User: The target is an ADP-ribosyltransferase.

Target sequence: MAPRLFHGGVSGLRPGDLISPGHERSHHDGCPWCEARARGEAHQGVDGPSQRPERVYATPNRLYAKHYASLYGRGDLYRVEPVGDLERSTEDTIETWCAPALRVIAAVDRAVLLTPSERRRLLREWGDADRAAGVTAHG

Starting minibinder: MSRRERRRMVRMMLRFVKRNSHKMSLEQLYELKEEVERMLAEARAEGNPELAELLEELLYAVASAIRFKRRRHAR

In silico complex, binder last:
């Protein structure tokens, strides 16, 4: 049985929709990253050097995906399936996979924000994952 | 520094990070993370839960910015 994969992203996607790299498909209303890209600011996360049109990210860790949904200011959390070959993300210490695209199976939460309790839990999970990977050198 | 002044400082830091993290380097973000972790440990040790809660919020904002920026630097 393959693990369920989740993606946190732009609000409003529906089952069958394709998630592609780089926001080429649409402008996301109120998305600070899309707005910064439209202004030509090259230092924003989704438009950064590692955000190339070849990769999208999914994780079996629902909380981590929910975090990314929340960065859109009430984005949506999706269960997804990969389109194309999966490979392990080297950028994420929490288990995360990359694919050329993702297909939406379902929106599992809409307009999400993390609670204080969820943020504390994610901070703990990030710390544990970083220590396991040997990334946290300074304590 | 009084407890009220410390809370005000942390609120200003939180506002700054939320508004400007995209302009901060990864090195600056890690330095800030270490400082906030130290401040959080101190707040917990002295029994200052209001400050600790603000510092947890700040730590989350900094950690979020780090993860976002790491994806920009990683290949």
């Amino acid at each position: 049985m393959a693990p369920r994969l989740f993606h946190g992203g732009v609000s409003g996607l529906r089952p069958g929709d394709l998630i592609s790299p780089g926001h080429e498909r649409s402008h996301h209303d109120g998305c600070p990253w899309c707005e910064a890209r439209a202004r030509g600011e090259a230092h924003q996360g989704v438009d950064g050097p590692s955000q190339r049109p070849e990769r999208v990210y999914a994780t079996p860790n629902r909380l981590y995906a929910k975090h990314y949904a929340s960065l859109y200011g009430r984005g949506d959390l999706y269960r997804v399936e990969p389109v194309g070959d999966l490979e392990r993300s080297t950028e994420d210490t929490i288990e995360t996979w990359c694919a050329p695209a993702l297909r939406v199976i379902a929106a599992v939460d809409r307009a999400v924000l993390l609670t204080p309790s969820e943020r504390r839990r994610l901070l703990r999970e990030w710390g544990d994952a970083d220590r396991a990977a040997g990334v946290t050198a300074h304590g | 520094m009084s407890r009220r002044e410390r809370r005000r400082m942390v609120r200003m830091m939180l506002r700054f990070v939320k508004r400007n993290s995209h302009k901060m380097s990864l090195e600056q973000l890690y330095e800030l993370k270490e400082e906030v972790e130290r401040m959080l440990a101190e707040a917990r040790a002295e029994g200052n839960p209001e400050l600790a809660e603000l510092l947890e919020e700040l730590l989350y904002a900094v950690a979020s910015a780090i993860r976002f920026k790491r994806r920009r630097h990683a290949r």

Expert: All structures and binding effects here are computed estimates, which only experiments could confirm.

User: Is there any binding penalty from E57R+A63I?

Expert: Yes, a large predicted penalty, so the starting sequence remains the working design. On binder helix 3, E57 only grazes target R119, while A63 rests against target W126. The variant has no reliable modelled placement. Isoleucine may be too bulky beside the tryptophan, but the charge reversal could also contribute.

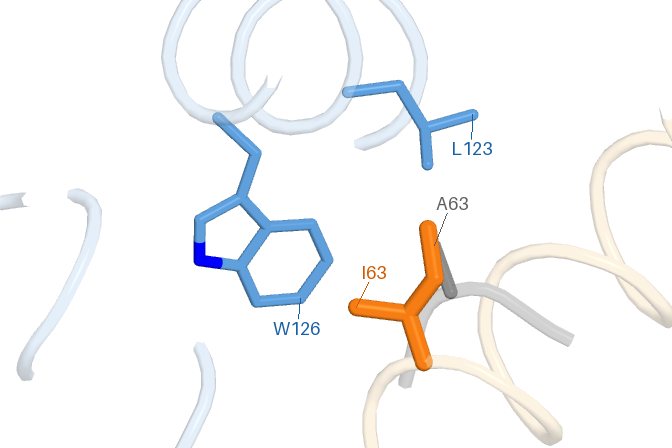
A63I near target L123 and W126, with the old side chain gray, the new one orange and target residues blue. These views use one predicted model apiece and draw its polar contacts as dashes; some don't hold up in repeat predictions, and the text doesn't count them.

User: Were the binder to carry E34A+F68A, how would it fare?

Expert: Likely better than the start, and this becomes the working design. Binder position 34, on helix 2, makes no lasting contact either way. On helix 3, F68 lies against target V46 and Y68; alanine gives that up, and the binder shifts. The contacts don't explain the gain, and neither mutation can be credited alone.

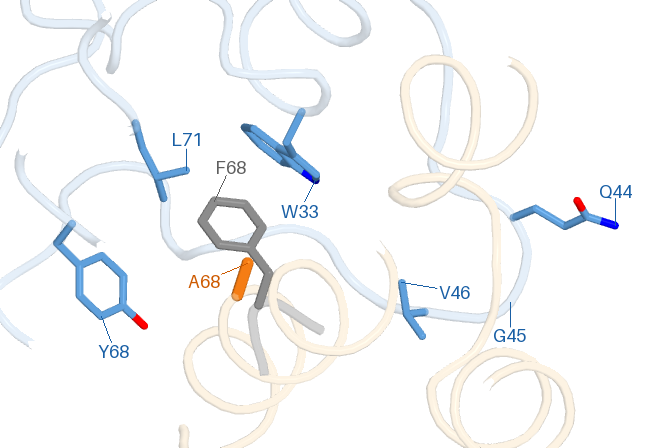
F68A near target V46, Y68 and L71.

User: Is the S21G variant a stronger binder than the working design?

Expert: No, it is predicted to be equivalent, and it is not kept. Neither serine nor glycine at this helix 1 position holds a contact with the target, although the binder's placement changes.

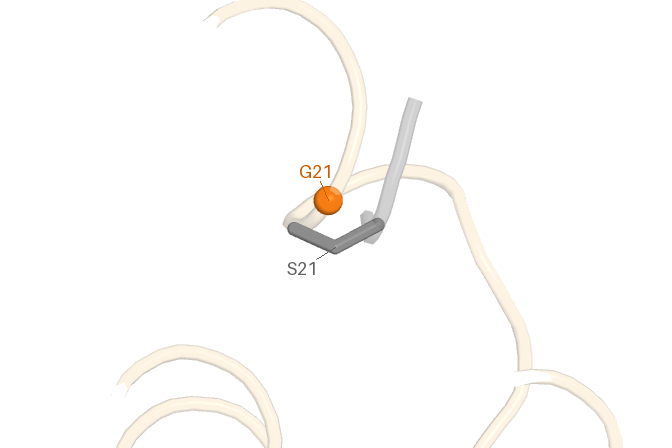
S21G, with no target residue close enough to be drawn.

User: Give a verdict on K23R: tighter, looser or the same?

Expert: About the same in the prediction, so K23 stays. On binder helix 1, the lysine has no regular partner, and arginine merely brushes target G45. As the binder shifts, its Y30 trades target A137 for H138, and its R72 meets target D47, with no evident net benefit.

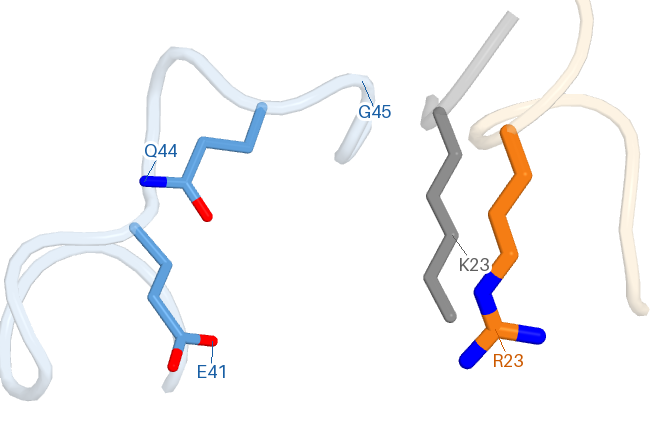
K23R near target E41, Q44 and G45.

User: Will R70V+R71S let the binder engage the target more strongly?

Expert: No, it is expected to engage far less strongly, and both helix 3 arginines stay. Binder R70 hydrogen-bonds to the backbone of target E91, while R71 lies against target Y57 and Y68 and forms a salt bridge with D92. The variant has no dependable bound arrangement. Valine and serine probably lack the reach and charge for this acidic, aromatic patch, though their effects aren't separated.

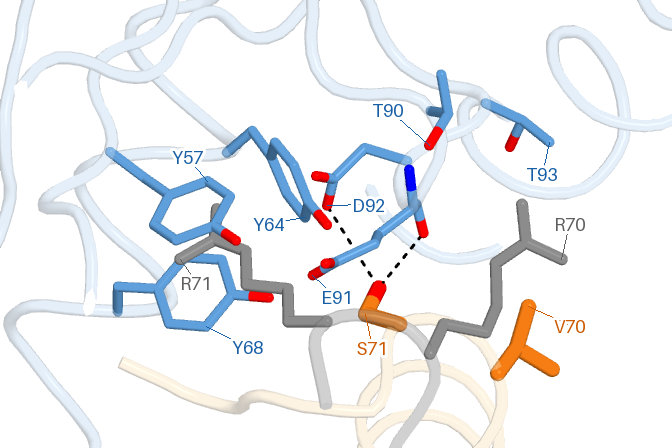
R70V+R71S near target Y57, Y68, E91 and D92.

User: Is M12R+H73E worth synthesizing if my goal is tighter binding?

Expert: Yes, likely worth it: predicted binding improves, and both mutations join the working design. Binder position 12, on helix 1, has no persistent contact before or after. On helix 3, H73 skims target V46, whereas glutamate finds no stable partner. The binder repositions, perhaps because its surface charges change, but no direct contact accounts for the improvement.

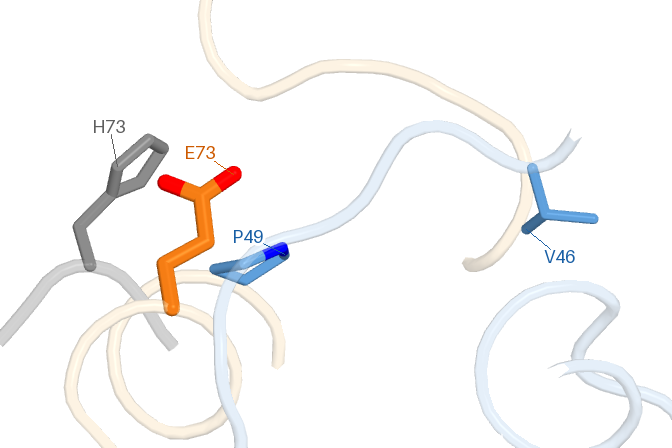
H73E near target V46 and P49.

User: Does R67I+R72G carry a binding penalty?

Expert: Yes, a heavy computed penalty, so the pair is dropped. On binder helix 3, R67 leans on target W126 and forms a salt bridge with D130; isoleucine keeps only the tryptophan contact. R72G removes light contacts with target P49, S50 and Q51, while binder R70 gains a hydrogen bond to target T90's backbone. Losing the D130 link may matter, and glycine may also loosen the helix.

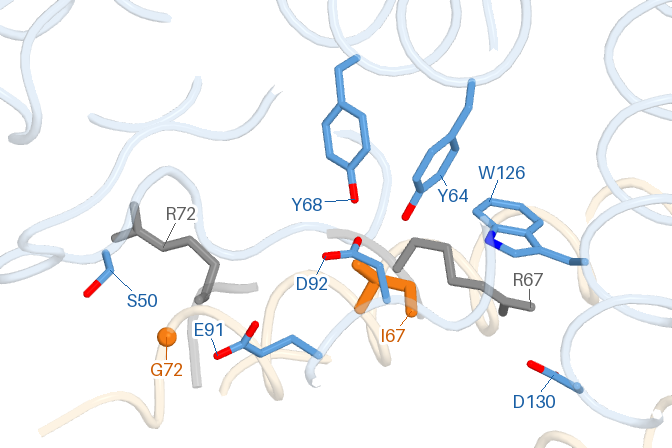
R67I+R72G near target S50, W126 and D130.

User: How would a binder carrying Y60E fare relative to the working design?

Expert: Likely far worse, so Y60 stays. This helix 3 tyrosine hydrogen-bonds to target H67 and nestles among H67, L114, R119 and W126. With glutamate, the binder cannot be placed with confidence. A short, charged side chain is presumably a poor substitute for a ring in this largely nonpolar pocket.

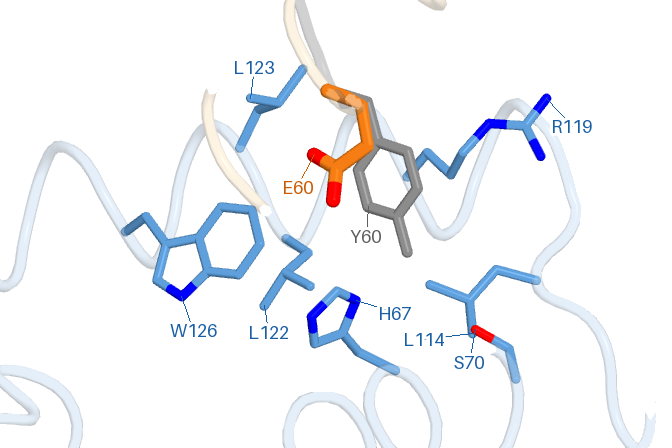
Y60E, laid onto the earlier design's pose, among target H67, L114, R119 and W126.

User: Is the R6Q+S64N variant a stronger binder?

Expert: No, it is predicted to be much weaker and is set aside. Binder position 6, on helix 1, has no sustained contact either way. On helix 3, S64 hydrogen-bonds to target H67; asparagine keeps that bond and adds packing there. However, binder R70 swaps its backbone bond with target E91 for a salt bridge with D130, and binder R71 leaves target Y68. The larger side chain may disturb these neighbours, but R6Q cannot be ruled out.

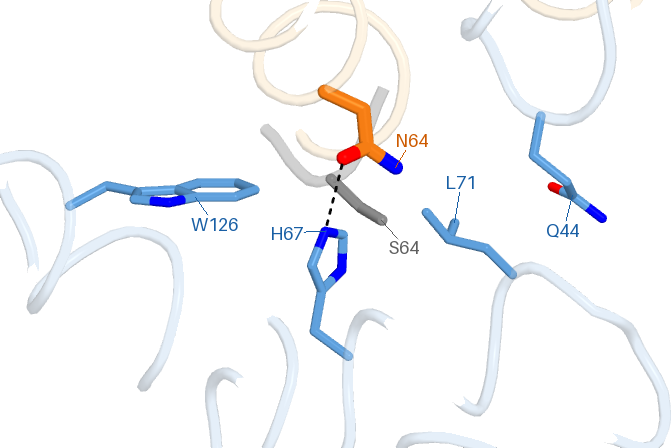
S64N near target H67, L71 and W126.

User: Tighter, looser or the same with S21G+A63F?

Expert: Far looser, as modelled, and neither mutation is kept. Binder S21 has no regular contact, A63 sits against target W126, and the variant finds no convincing placement. Since S21G alone is neutral in an earlier working design, A63F is the likelier cause, plausibly because its ring crowds the tryptophan.

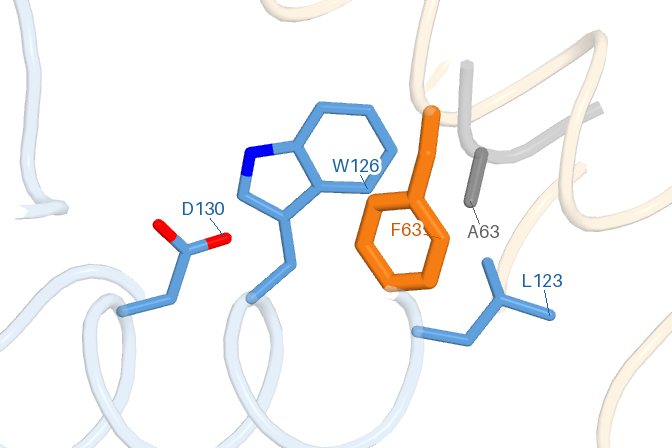
A63F near target L123, W126 and D130.

User: Will K23H make the binder engage more strongly?

Expert: No, about as strongly by prediction, so the working design is unchanged. The lysine has no consistent contact, and histidine only just reaches target G40. As with K23R, this part of binder helix 1 seems to contribute little.

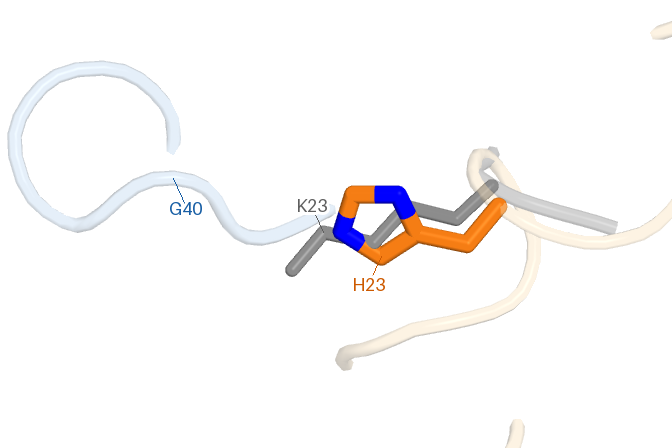
K23H near target G40, with the old binder laid onto the new pose.

User: For tighter binding, is Y60Q worth making?

Expert: No, it is predicted to bind far worse, and tyrosine is retained. The ring that sits among target H67, L114, R119 and W126 is gone, and no trustworthy complex emerges. Because neutral glutamine fails as glutamate does, losing the tyrosine's packing probably matters more than charge.

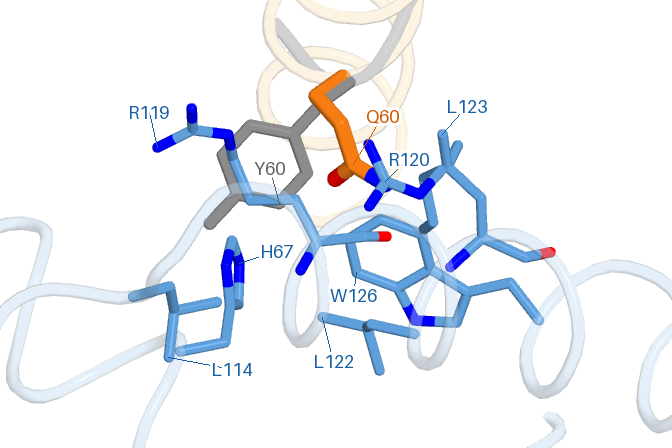
Y60Q, laid onto the earlier design's pose, among target H67, L114, R119 and W126.

User: Any binding penalty from R71Y?

Expert: Yes, a severe one is predicted, so R71 stays. The binder's arginine touches target Y57, Y68 and E91 and pairs with D92, whereas tyrosine leaves the binding mode unresolved. A ring apparently cannot replace a flexible chain that both lies along the tyrosines and brings a positive charge to the aspartate.

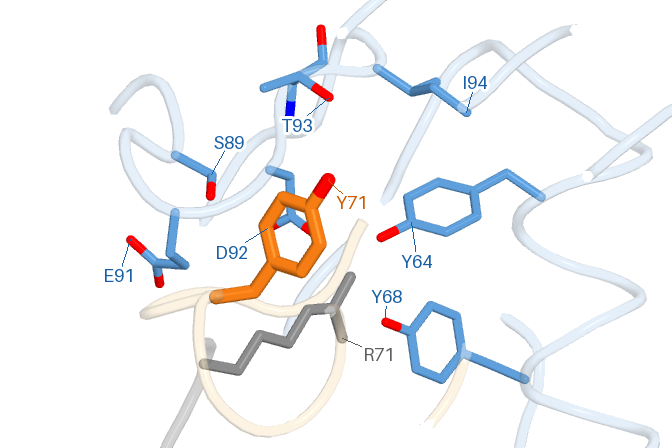
R71Y, laid onto the earlier design's pose, near target Y68, E91 and D92.

User: Were the binder to carry R67D, how would it compare?

Expert: Likely worse than the working design, so it is not adopted. Aspartate loses the salt bridge with target D130, but hydrogen-bonds to target Y64, Y68 and W126 and packs against Y64 and W126. The binder shifts, its R71 gaining a backbone-to-backbone bond with target Q51 and its R70 losing the bond to target E91. The new negative charge also sits near target D92, which may help offset the added bonds.

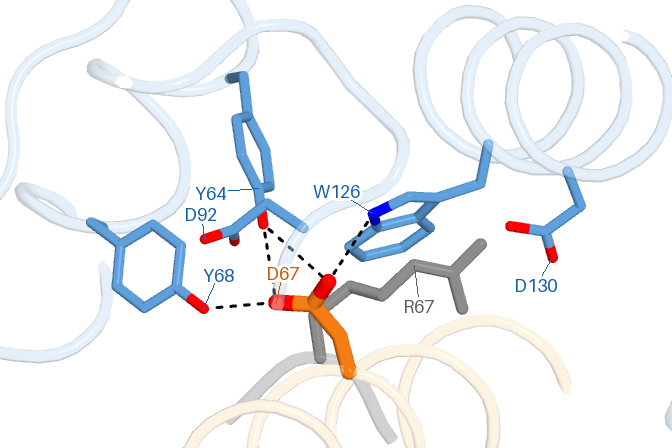
R67D near target Y64, Y68, D92, W126 and D130.

User: Does R67M+R71P give a stronger binder?

Expert: No, a far weaker one in the model, and it is discarded. Methionine lies against target Y64, H67, Y68 and W126 but cannot pair with D130. Proline loses the salt bridge with target D92, only grazes S50 and Y68, and may distort the binder's helix. The binder moves: its Y60 leaves target L114 and W126, and its A74 leaves target E91. Binder K33 now reaches target W126 and D130, but binder E37 brings a like charge near D130.

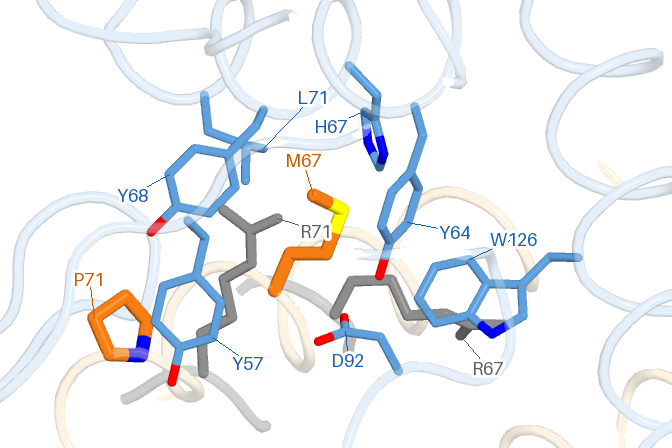
R67M+R71P near target Y64, H67, Y68, D92 and W126.

User: What is the verdict on R67N: tighter, looser or the same?

Expert: Much looser by prediction, so it is not kept. Asparagine stays against target W126 and hydrogen-bonds to Y64 and Y68, but drops the D130 link. Binder R70 turns to target D130, abandoning the backbone of E91. Position 67 may need to engage that aspartate itself, though the contacts don't explain why asparagine fares worse than R67D.

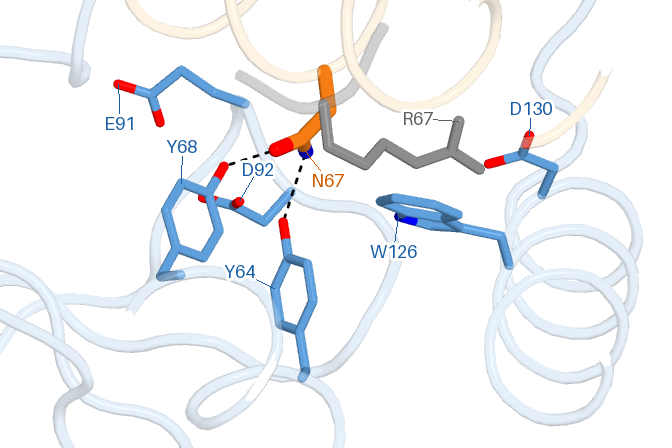
R67N near target Y64, Y68, W126 and D130.

User: Will A63G+R71Q let the binder hold the target more strongly?

Expert: No, the expected hold is far weaker, and the working design stands. Binder A63 normally meets target W126, and binder R71 pairs with target D92; the variant has no well-defined position on the target. Glycine removes a packing methyl group and glutamine removes a charge, so either could be responsible.

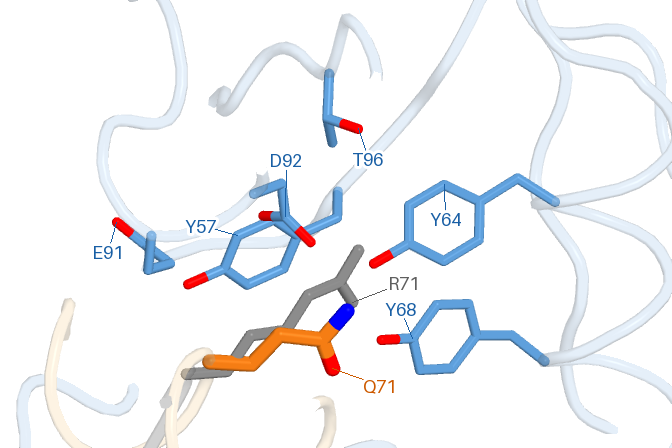
R71Q, laid onto the earlier design's pose, near target Y57, Y68, E91 and D92.

User: Is R67Y worth synthesizing for tighter binding?

Expert: Yes, likely worth it: predicted binding improves, and R67Y enters the working design. Tyrosine keeps the packing against target W126 and replaces the salt bridge with hydrogen bonds to target D130 and T93. Binder R70 also gains a bond to target T90's backbone. The ring probably suits the tryptophan while the hydroxyl reaches both polar partners, making a positive charge unnecessary here.

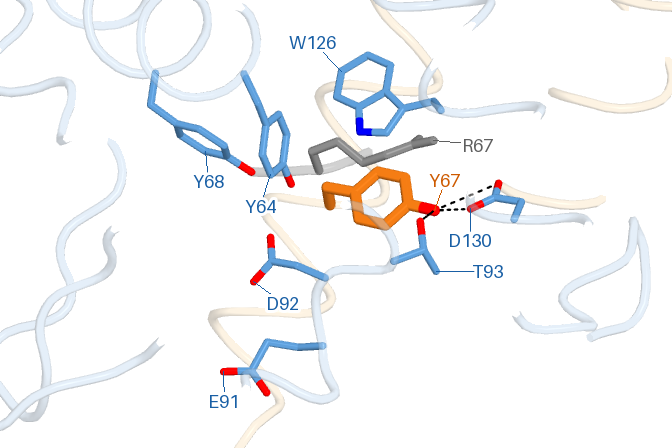
R67Y near target T93, W126 and D130.

User: Which design comes out best overall?

Expert: The one carrying M12R+E34A+R67Y+F68A+H73E. It is predicted to bind far better than the start, with a confidently modelled interface.

Final sequence: MSRRERRRMVRRMLRFVKRNSHKMSLEQLYELKAEVERMLAEARAEGNPELAELLEELLYAVASAIYAKRRREAR

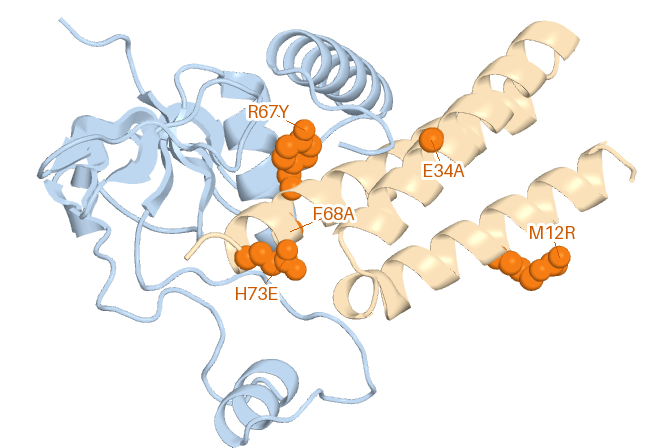
The whole final complex, with the target pale blue, the binder pale orange and side chains that differ from the start as orange spheres.

User: What does this target want from a binder?

Expert: The predictions favor an interface carried by binder helix 3, with the clearest evidence at positions 60, 67 and 71. Position 60 suits tyrosine, bonding to target H67 and packing among L114, R119, L123 and W126. Position 67 suits a side chain that lies against target W126 and reaches D130, with tyrosine ahead of arginine. Position 71 suits arginine, resting on target Y57 and Y68 and pairing with D92.

Paired mutations suggest, less firmly, keeping binder A63 and S64 small and retaining R70 for the backbone of target T90 and E91. Binder E56 pairs with target R120 and binder L59 meets target L123, though neither is varied.

The predictions disfavor glutamate or glutamine at binder position 60, bulk at 63, short polar residues at 67 and replacing R71. Positions 21 and 23 appear tolerant, and the contacts of binder F68 look dispensable.